# Editing a minibinder against an NAD(P)-binding domain-containing protein

The target is an NAD(P)-binding domain-containing protein from *Ferruginibacter* sp.

Target sequence: MLTKQTILVIGTGAAAKAMAAHLVNANFHVLVSDKDYDTALAMADDIKSTTKNCDVEAMHCHFDSAWEADIIILTVNLGDQKEVAKIIKDVITQKILISINDEKLTSACSHFAALQQLLPNTKIVHLLTDGEDNIPAVFESSSNGLMIFGNDDEAVETVSAMLEAANINFTKVADLSA

Starting binder: SNSSSGNETEEERRHRLRDERRIPIAEEQLEQLQEQLKKMPPGSEQAEKYISRIESLKKSIRLGKERLNN

Predicted starting complex, target first:
Amino acid sequence: MLTKQTILVIGTGAAAKAMAAHLVNANFHVLVSDKDYDTALAMADDIKSTTKNCDVEAMHCHFDSAWEADIIILTVNLGDQKEVAKIIKDVITQKILISINDEKLTSACSHFAALQQLLPNTKIVHLLTDGEDNIPAVFESSSNGLMIFGNDDEAVETVSAMLEAANINFTKVADLSA
Amino acid sequence: SNSSSGNETEEERRHRLRDERRIPIAEEQLEQLQEQLKKMPPGSEQAEKYISRIESLKKSIRLGKERLNN
């Protein structure tokens, strides 16, 4: 019998909805959290309306949901990602945090460094669209345009397996600091 | 005031069970970090990183246990 991982999606924009839908279709337990609970609930309900027996639940706050999760995915804009990181820092030690980043690779280093500084005890994995703003289309693409890298090789492999299970194509990228 | 578990909603029950699951997982991670720290030279940069992780994880466990007592 397979053990379900609990994956938290933070945010309720198009990227969050697309990620959550891919994950529920891959049989993960999905938590959704937003600044506004009613918005998170509406997104969870939309996903339930199109997926029978789907395992998605709206959460009341980021802190409590991050404690309950194995993997945390930040889908909000980059400034809000830093603010959420400060809120959840104390309950994500040794957990995997995924940052969805729509910057071009050549412009992304300051955000990578900022999250690492805010979260020194967290395994951070970056999903970079290299400037593409239509993130749901990147998740649906047959090309490997989504780039993945992180500060912990084992965490990158775990997230790679999650993306493969969710039918999201990607390319692994060498450490940018090299 | 705190309510008893007999007044617990189904939503509250699911959250409590997930909290109860997280604590043993975090405690096992803490034991593993402590065992690895014993193998490191005292005062090394690696040992200092593990001490930081250990203290941060202890805080997480304390916060999780406090949630279950409400």
């Amino acid at each position: 019998m397979l053990t379900k991982q609990t994956i938290l999606v933070i945010g309720t924009g198009a990227a969050a909805k697309a990620m959550a839908a891919h994950l529920v279709n891959a049989n993960f337990h999905v938590l959704v959290s937003d600044k506004d609970y009613d918005t998170a609930l509406a997104m969870a309900d939309d996903i339930k309306s199109t997926t029978k027996n789907c395992d998605v639940e709206a959460m009341h706050c980021h802190f409590d949901s991050a404690w309950e999760a194995d993997i945390i995915i930040l889908t909000v804009n980059l400034g809000d990602q830093k603010e959420v990181a400060k809120i959840i820092k104390d309950v994500i030690t040794q957990k995997i945090l995924i940052s969805i980043n729509d910057e071009k690779l050549t412009s992304a280093c300051s955000h990578f460094a900022a999250l690492q500084q805010l979260l020194p005890n967290t395994k951070i994995v970056h999903l970079l669209t290299d400037g593409e703003d239509n993130i749901p289309a990147v998740f649906e693409s047959s090309s490997n345009g989504l780039m993945i890298f992180g500060n912990d090789d084992e965490a990158v492999e775990t997230v790679s397996a999650m993306l493969e299970a969710a039918n999201i194509n990607f390319t692994k990228v060498a450490d940018l600091s090299a | 005031s705190n309510s008893s578990s007999g007044n617990e909603t189904e939503e509250e029950r699911r959250h409590r069970l997930r909290d109860e699951r997280r604590i043993p997982i975090a405690e096992e991670q803490l034991e593993q970090l402590q065992e690895q720290l014993k193998k490191m030279p005292p005062g090394s940069e690696q040992a200092e990183k593990y001490i930081s992780r250990i203290e941060s994880l202890k805080k997480s466990i304390r916060l999780g246990k406090e949630r279950l007592n409400n």

All structures and binding outcomes here are computed predictions, not measurements.

## Arg14Ala + Lys49Arg

Q: What does Arg14Ala + Lys49Arg do to the binder's affinity?

A: It reduces predicted affinity. On the binder's first helix, Ala14 cannot keep arginine's salt bridge to target Glu57. On the second, residue 49 only grazes target Asn121 either way. The lost bridge is the likelier cause, and the starting design remains the running best.

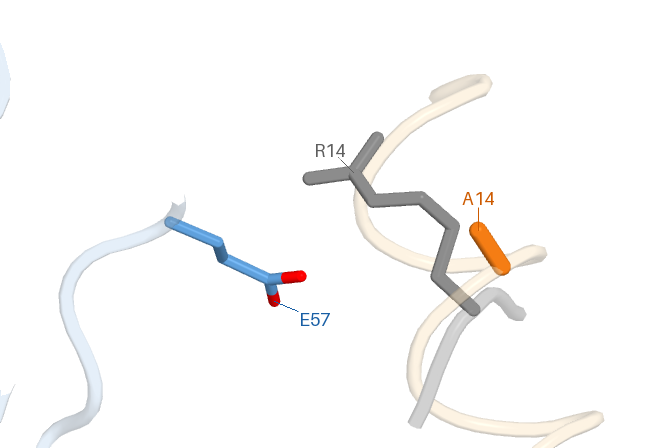
Arg14Ala near target Glu57, with the old side chain gray, the new one orange and target residues blue. Throughout, dashed lines are the polar contacts of just the one model drawn; a bond that most other predictions lack is treated as absent in the text.

## Gly64Ala + Arg67Lys

Q: Is Gly64Ala + Arg67Lys positive, negative or null for affinity?

A: Negative, by prediction, so the pair is dropped. On the second helix, Ala64 rests against target Trp67, which glycine hardly reaches. Lys67 keeps arginine's salt bridge to target Asp64, but loses the bridge to Glu68 and the packing against Asp64 and Trp67.

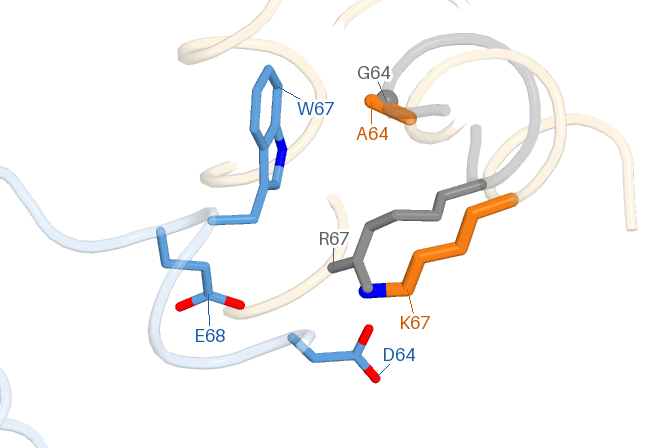
Gly64Ala + Arg67Lys beside target Asp64, Trp67 and Glu68.

## Asp19Lys + Gly64Ala

Q: Does Asp19Lys + Gly64Ala bring stronger binding than the running best?

A: Yes, modelled binding strengthens, and both edits are kept. On the first helix, Asp19 hydrogen-bonds to target Trp67 but sits near the like-charged Glu68. Lys19 lies against both and forms a salt bridge with target Asp64, plausibly turning repulsion into attraction. Ala64 again meets target Trp67 and may contribute.

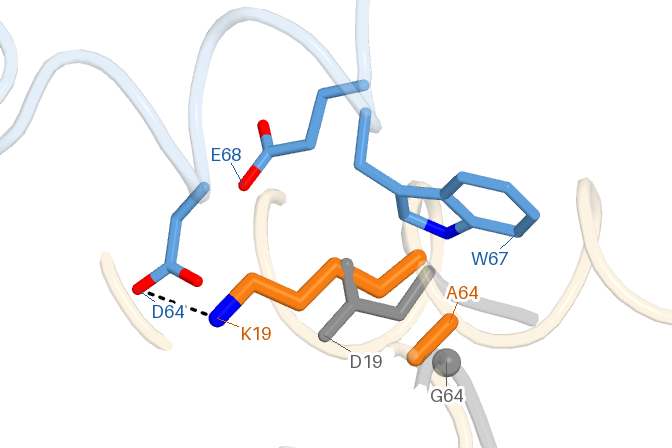
Asp19Lys + Gly64Ala beside target Asp64, Trp67 and Glu68.

## Arg18Met + Ser52Lys

Q: How does Arg18Met + Ser52Lys affect affinity?

A: Computed affinity falls, and neither edit stays. First-helix Arg18 bridges target Glu57 and Glu68 and hydrogen-bonds to His29; uncharged methionine leans on target Trp67 instead. Second-helix Lys52 loses serine's hydrogen bond to target Asn121, and the binder shifts position. Either loss could matter.

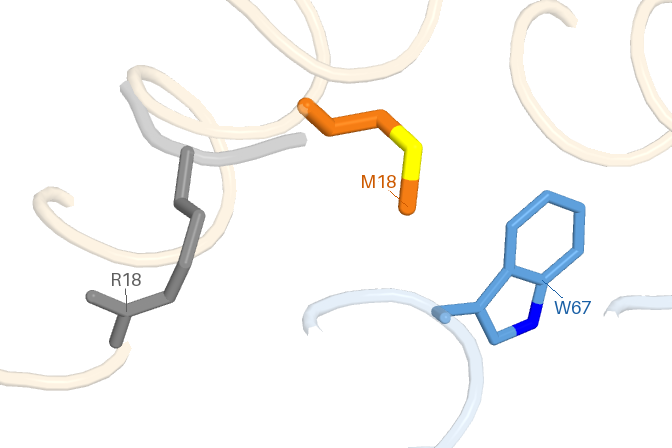
Arg18Met near target Trp67, with the old binder overlaid on the new pose.

## Leu57Phe + Arg67Leu

Q: How does Leu57Phe + Arg67Leu rate for affinity?

A: Strongly negative in the prediction, so it is discarded. Second-helix Phe57 extends leucine's contact with target Thr93 to Gln94. Leu67 touches target Phe63 and Asp64 but cannot form arginine's salt bridge. Binder Lys19 also switches its bridge to target Glu68, so leaving Asp64 without these partners may be the cost.

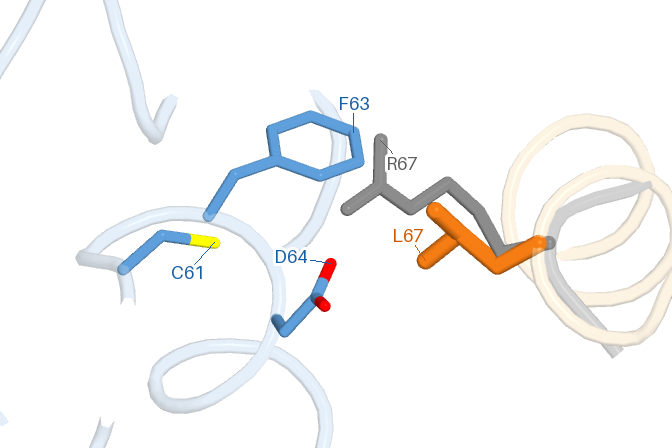
Arg67Leu beside target Cys61, Phe63 and Asp64.

## Lys19Arg + Glu45Pro

Q: Does Lys19Arg + Glu45Pro tighten binding?

A: Yes, tighter binding is predicted, making this the running best. Arg19 retains lysine's packing against target Asp64, Trp67 and Glu68 but loses the Asp64 salt bridge. Second-helix residue 45 has no lasting target contact in either form. The contacts do not explain the gain.

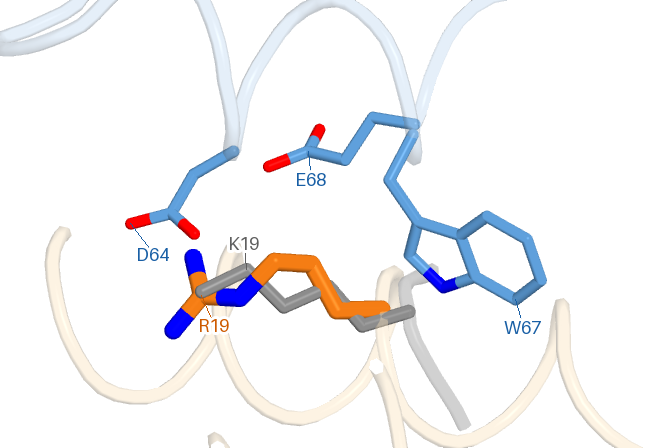
Lys19Arg beside target Asp64, Trp67 and Glu68.

## Arg14Phe + Lys59Tyr

Q: What happens to affinity with Arg14Phe + Lys59Tyr?

A: It is predicted to drop sharply, and the running best stands. Phe14 only brushes target Glu57, while second-helix Tyr59 still lies against target Asp90. Each neutral ring gives up a salt bridge to its acidic neighbour, suggesting that bulk cannot replace charge here.

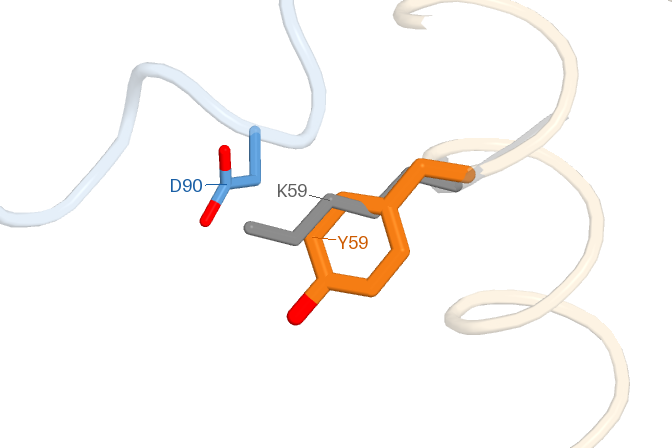
Lys59Tyr beside target Asp90.

## Arg14Glu + Leu57Asn

Q: Is Arg14Glu + Leu57Asn a gain, a loss or neither?

A: A loss of computed affinity, so it is set aside. Glu14 shares the charge of target Glu57 and no longer engages it. Polar Asn57 gives up most of leucine's contact with target Thr93. Both edits may hurt.

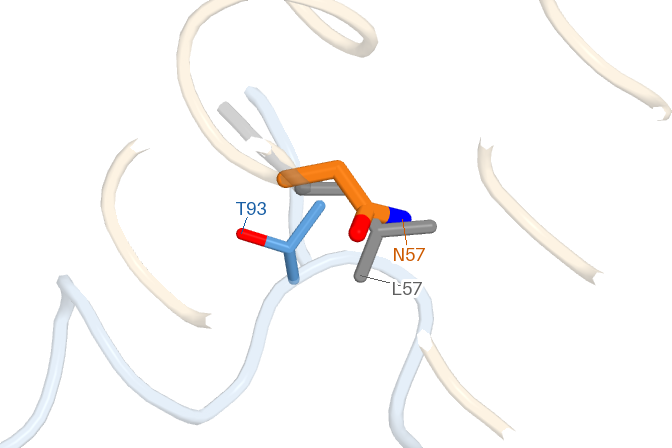
Leu57Asn beside target Thr93.

## Arg18Gln + Ala26Ser

Q: Does Arg18Gln + Ala26Ser bind more strongly than the running best?

A: No, modelled binding weakens greatly, and the pair is dropped. Gln18 stays against target Glu68 but loses the Glu57 salt bridge and His29 hydrogen bond. First-helix Ser26 loses alanine's contact with target Trp67. This step cannot separate the polar and nonpolar losses.

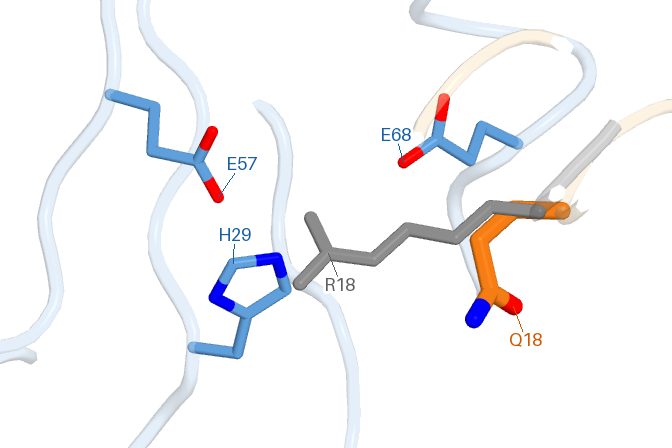
Arg18Gln with target His29, Glu57 and Glu68.

## Arg22Gln + Glu27Leu

Q: What does Arg22Gln + Glu27Leu do to affinity?

A: It raises predicted affinity, and both first-helix edits carry forward. Arg22 bridges target Asp70 but sits near the positive Lys95. Neutral Gln22 hydrogen-bonds to both, plausibly easing repulsion, while binder Arg21 takes over the bridge. Residue 27 makes no steady target contact either way, though an indirect effect is possible.

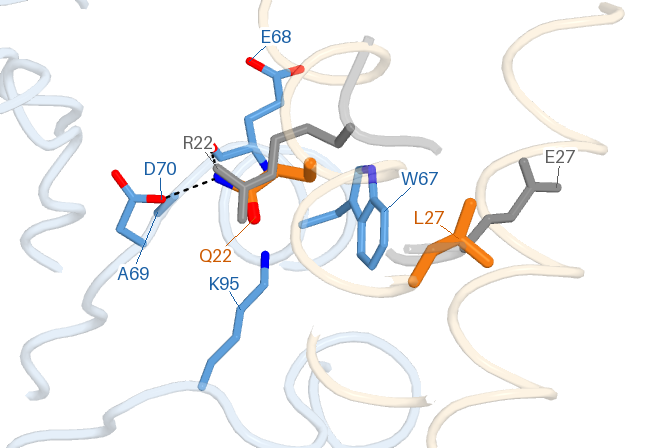
Arg22Gln + Glu27Leu with target Trp67, Glu68, Ala69, Asp70 and Lys95.

## Glu35Lys + Arg67Lys

Q: Is Glu35Lys + Arg67Lys positive, negative or null?

A: Null, most likely: predicted affinity is about the same, and the running best stays. First-helix residue 35 has no steady target contact before or after. Lys67 loses contact with target Phe63 but preserves the Asp64 bridge, which may suffice now that Arg67 has no bridge to target Glu68 to lose.

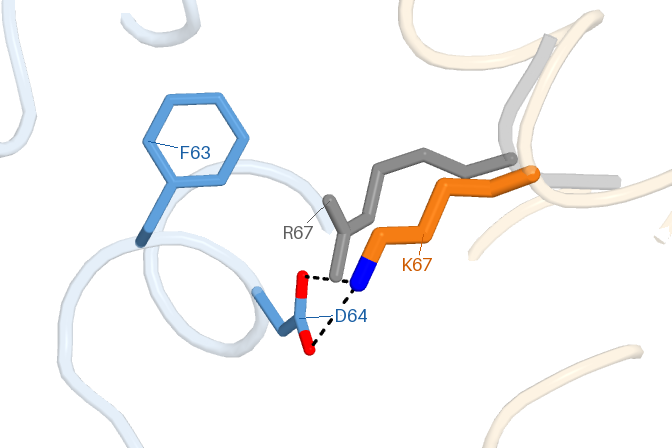
Arg67Lys beside target Phe63 and Asp64.

## Arg19Lys + Ser52Asp

Q: Does Arg19Lys + Ser52Asp strengthen binding?

A: Yes, computed binding improves, and both are kept. Lys19 preserves arginine's contacts, including a salt bridge to target Glu68, and adds packing against Asp64. Asp52, like serine, hydrogen-bonds to target Asn121. Swaps in both directions at binder position 19 accompany gains, so neither lysine nor arginine is clearly preferable.

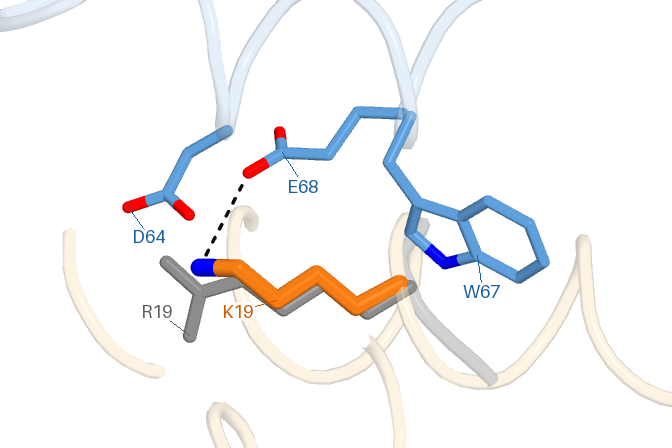
Arg19Lys beside target Asp64, Trp67 and Glu68.

## Arg21Tyr + Ile61Val

Q: How does affinity respond to Arg21Tyr + Ile61Val?

A: The prediction is far worse, and neither edit stays. Tyrosine lacks the charge with which Arg21 bridges target Asp70, and valine shortens a second-helix residue that only skims target Trp67. The variant cannot be placed reliably, so its contacts are unknown.

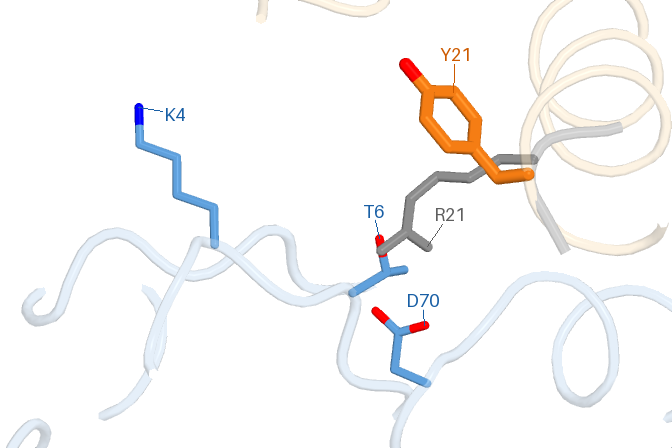
Arg21Tyr near target Lys4, Thr6 and Asp70, with the variant overlaid on the earlier design's pose.

## Arg14Leu + Ile23Asn

Q: How does Arg14Leu + Ile23Asn rate against the running best?

A: Strongly negative for predicted affinity, so it is discarded. Leu14 loses the bridge to target Glu57, while first-helix residue 23 only grazes target Trp67 either way. The binder shifts, and its Lys19 loses the bridge to target Glu68. Arg14 may help anchor this helix.

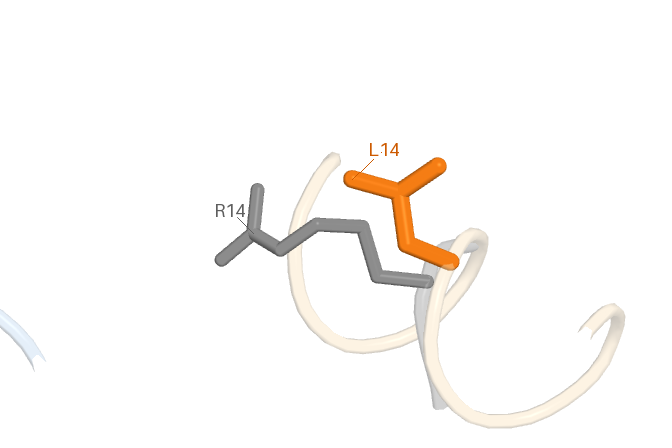
Arg14Leu, with the old binder overlaid on the new pose.

## Arg18Met + Gln22Ile

Q: Does Arg18Met + Gln22Ile bring stronger binding?

A: No, much weaker binding is predicted, and the running best holds. These nonpolar side chains cannot reproduce Arg18's bridges to target Glu57 and Glu68 or Gln22's side-chain hydrogen bonds to target Asp70 and Lys95. That may explain the result, but no dependable bound arrangement emerges to check it.

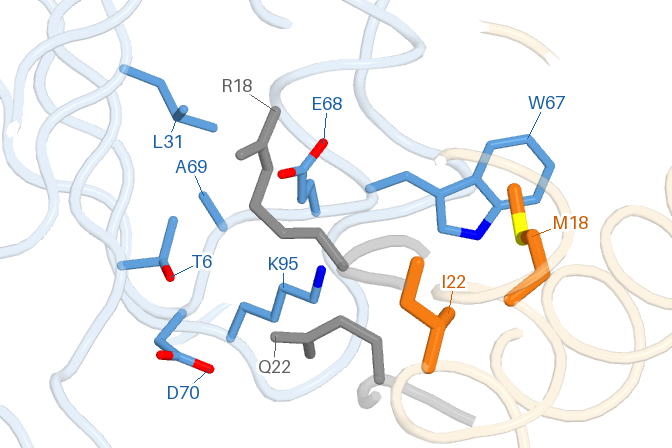
Arg18Met + Gln22Ile with target residues including Leu31, Trp67, Glu68, Asp70 and Lys95.

## What this target wants

The overall best design is predicted to bind far better than the start. It carries Asp19Lys + Arg22Gln + Glu27Leu + Glu45Pro + Ser52Asp + Gly64Ala.

Final sequence: SNSSSGNETEEERRHRLRKERQIPIALEQLEQLQEQLKKMPPGSPQAEKYIDRIESLKKSIRLAKERLNN

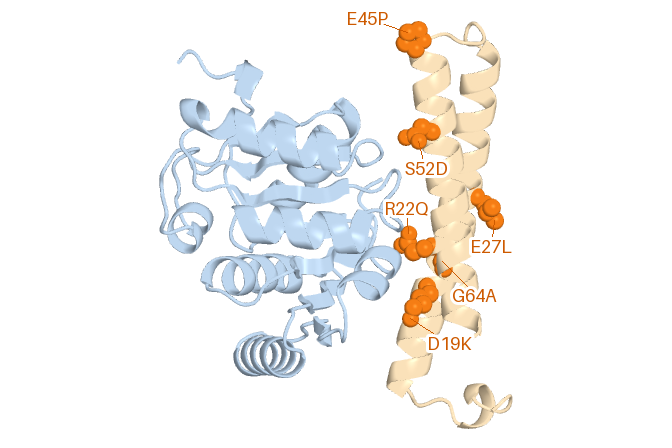
The final complex, with the target pale blue, the binder pale orange and side chains that differ from the start as orange spheres.

Because edits come in pairs, preferences at single positions are inferences. The predictions favor positive binder side chains facing the target's acids: Arg14 and Arg18 at Glu57, lysine or arginine at position 19 near Asp64 and Glu68, Arg21 at Asp70, Lys59 at Asp90, and Arg67 at Asp64. Where target Asp70 adjoins Lys95, they favor neutral, hydrogen-bonding Gln22.

Around these, the favored binder sets small Ala64 against target Trp67, nonpolar Leu57 against target Thr93, and a short hydrogen-bonding residue at 52 beside target Asn121. The main thing to avoid is trading salt bridges for hydrophobic bulk, and every step that replaces binder Arg14 or Arg18 lowers predicted affinity.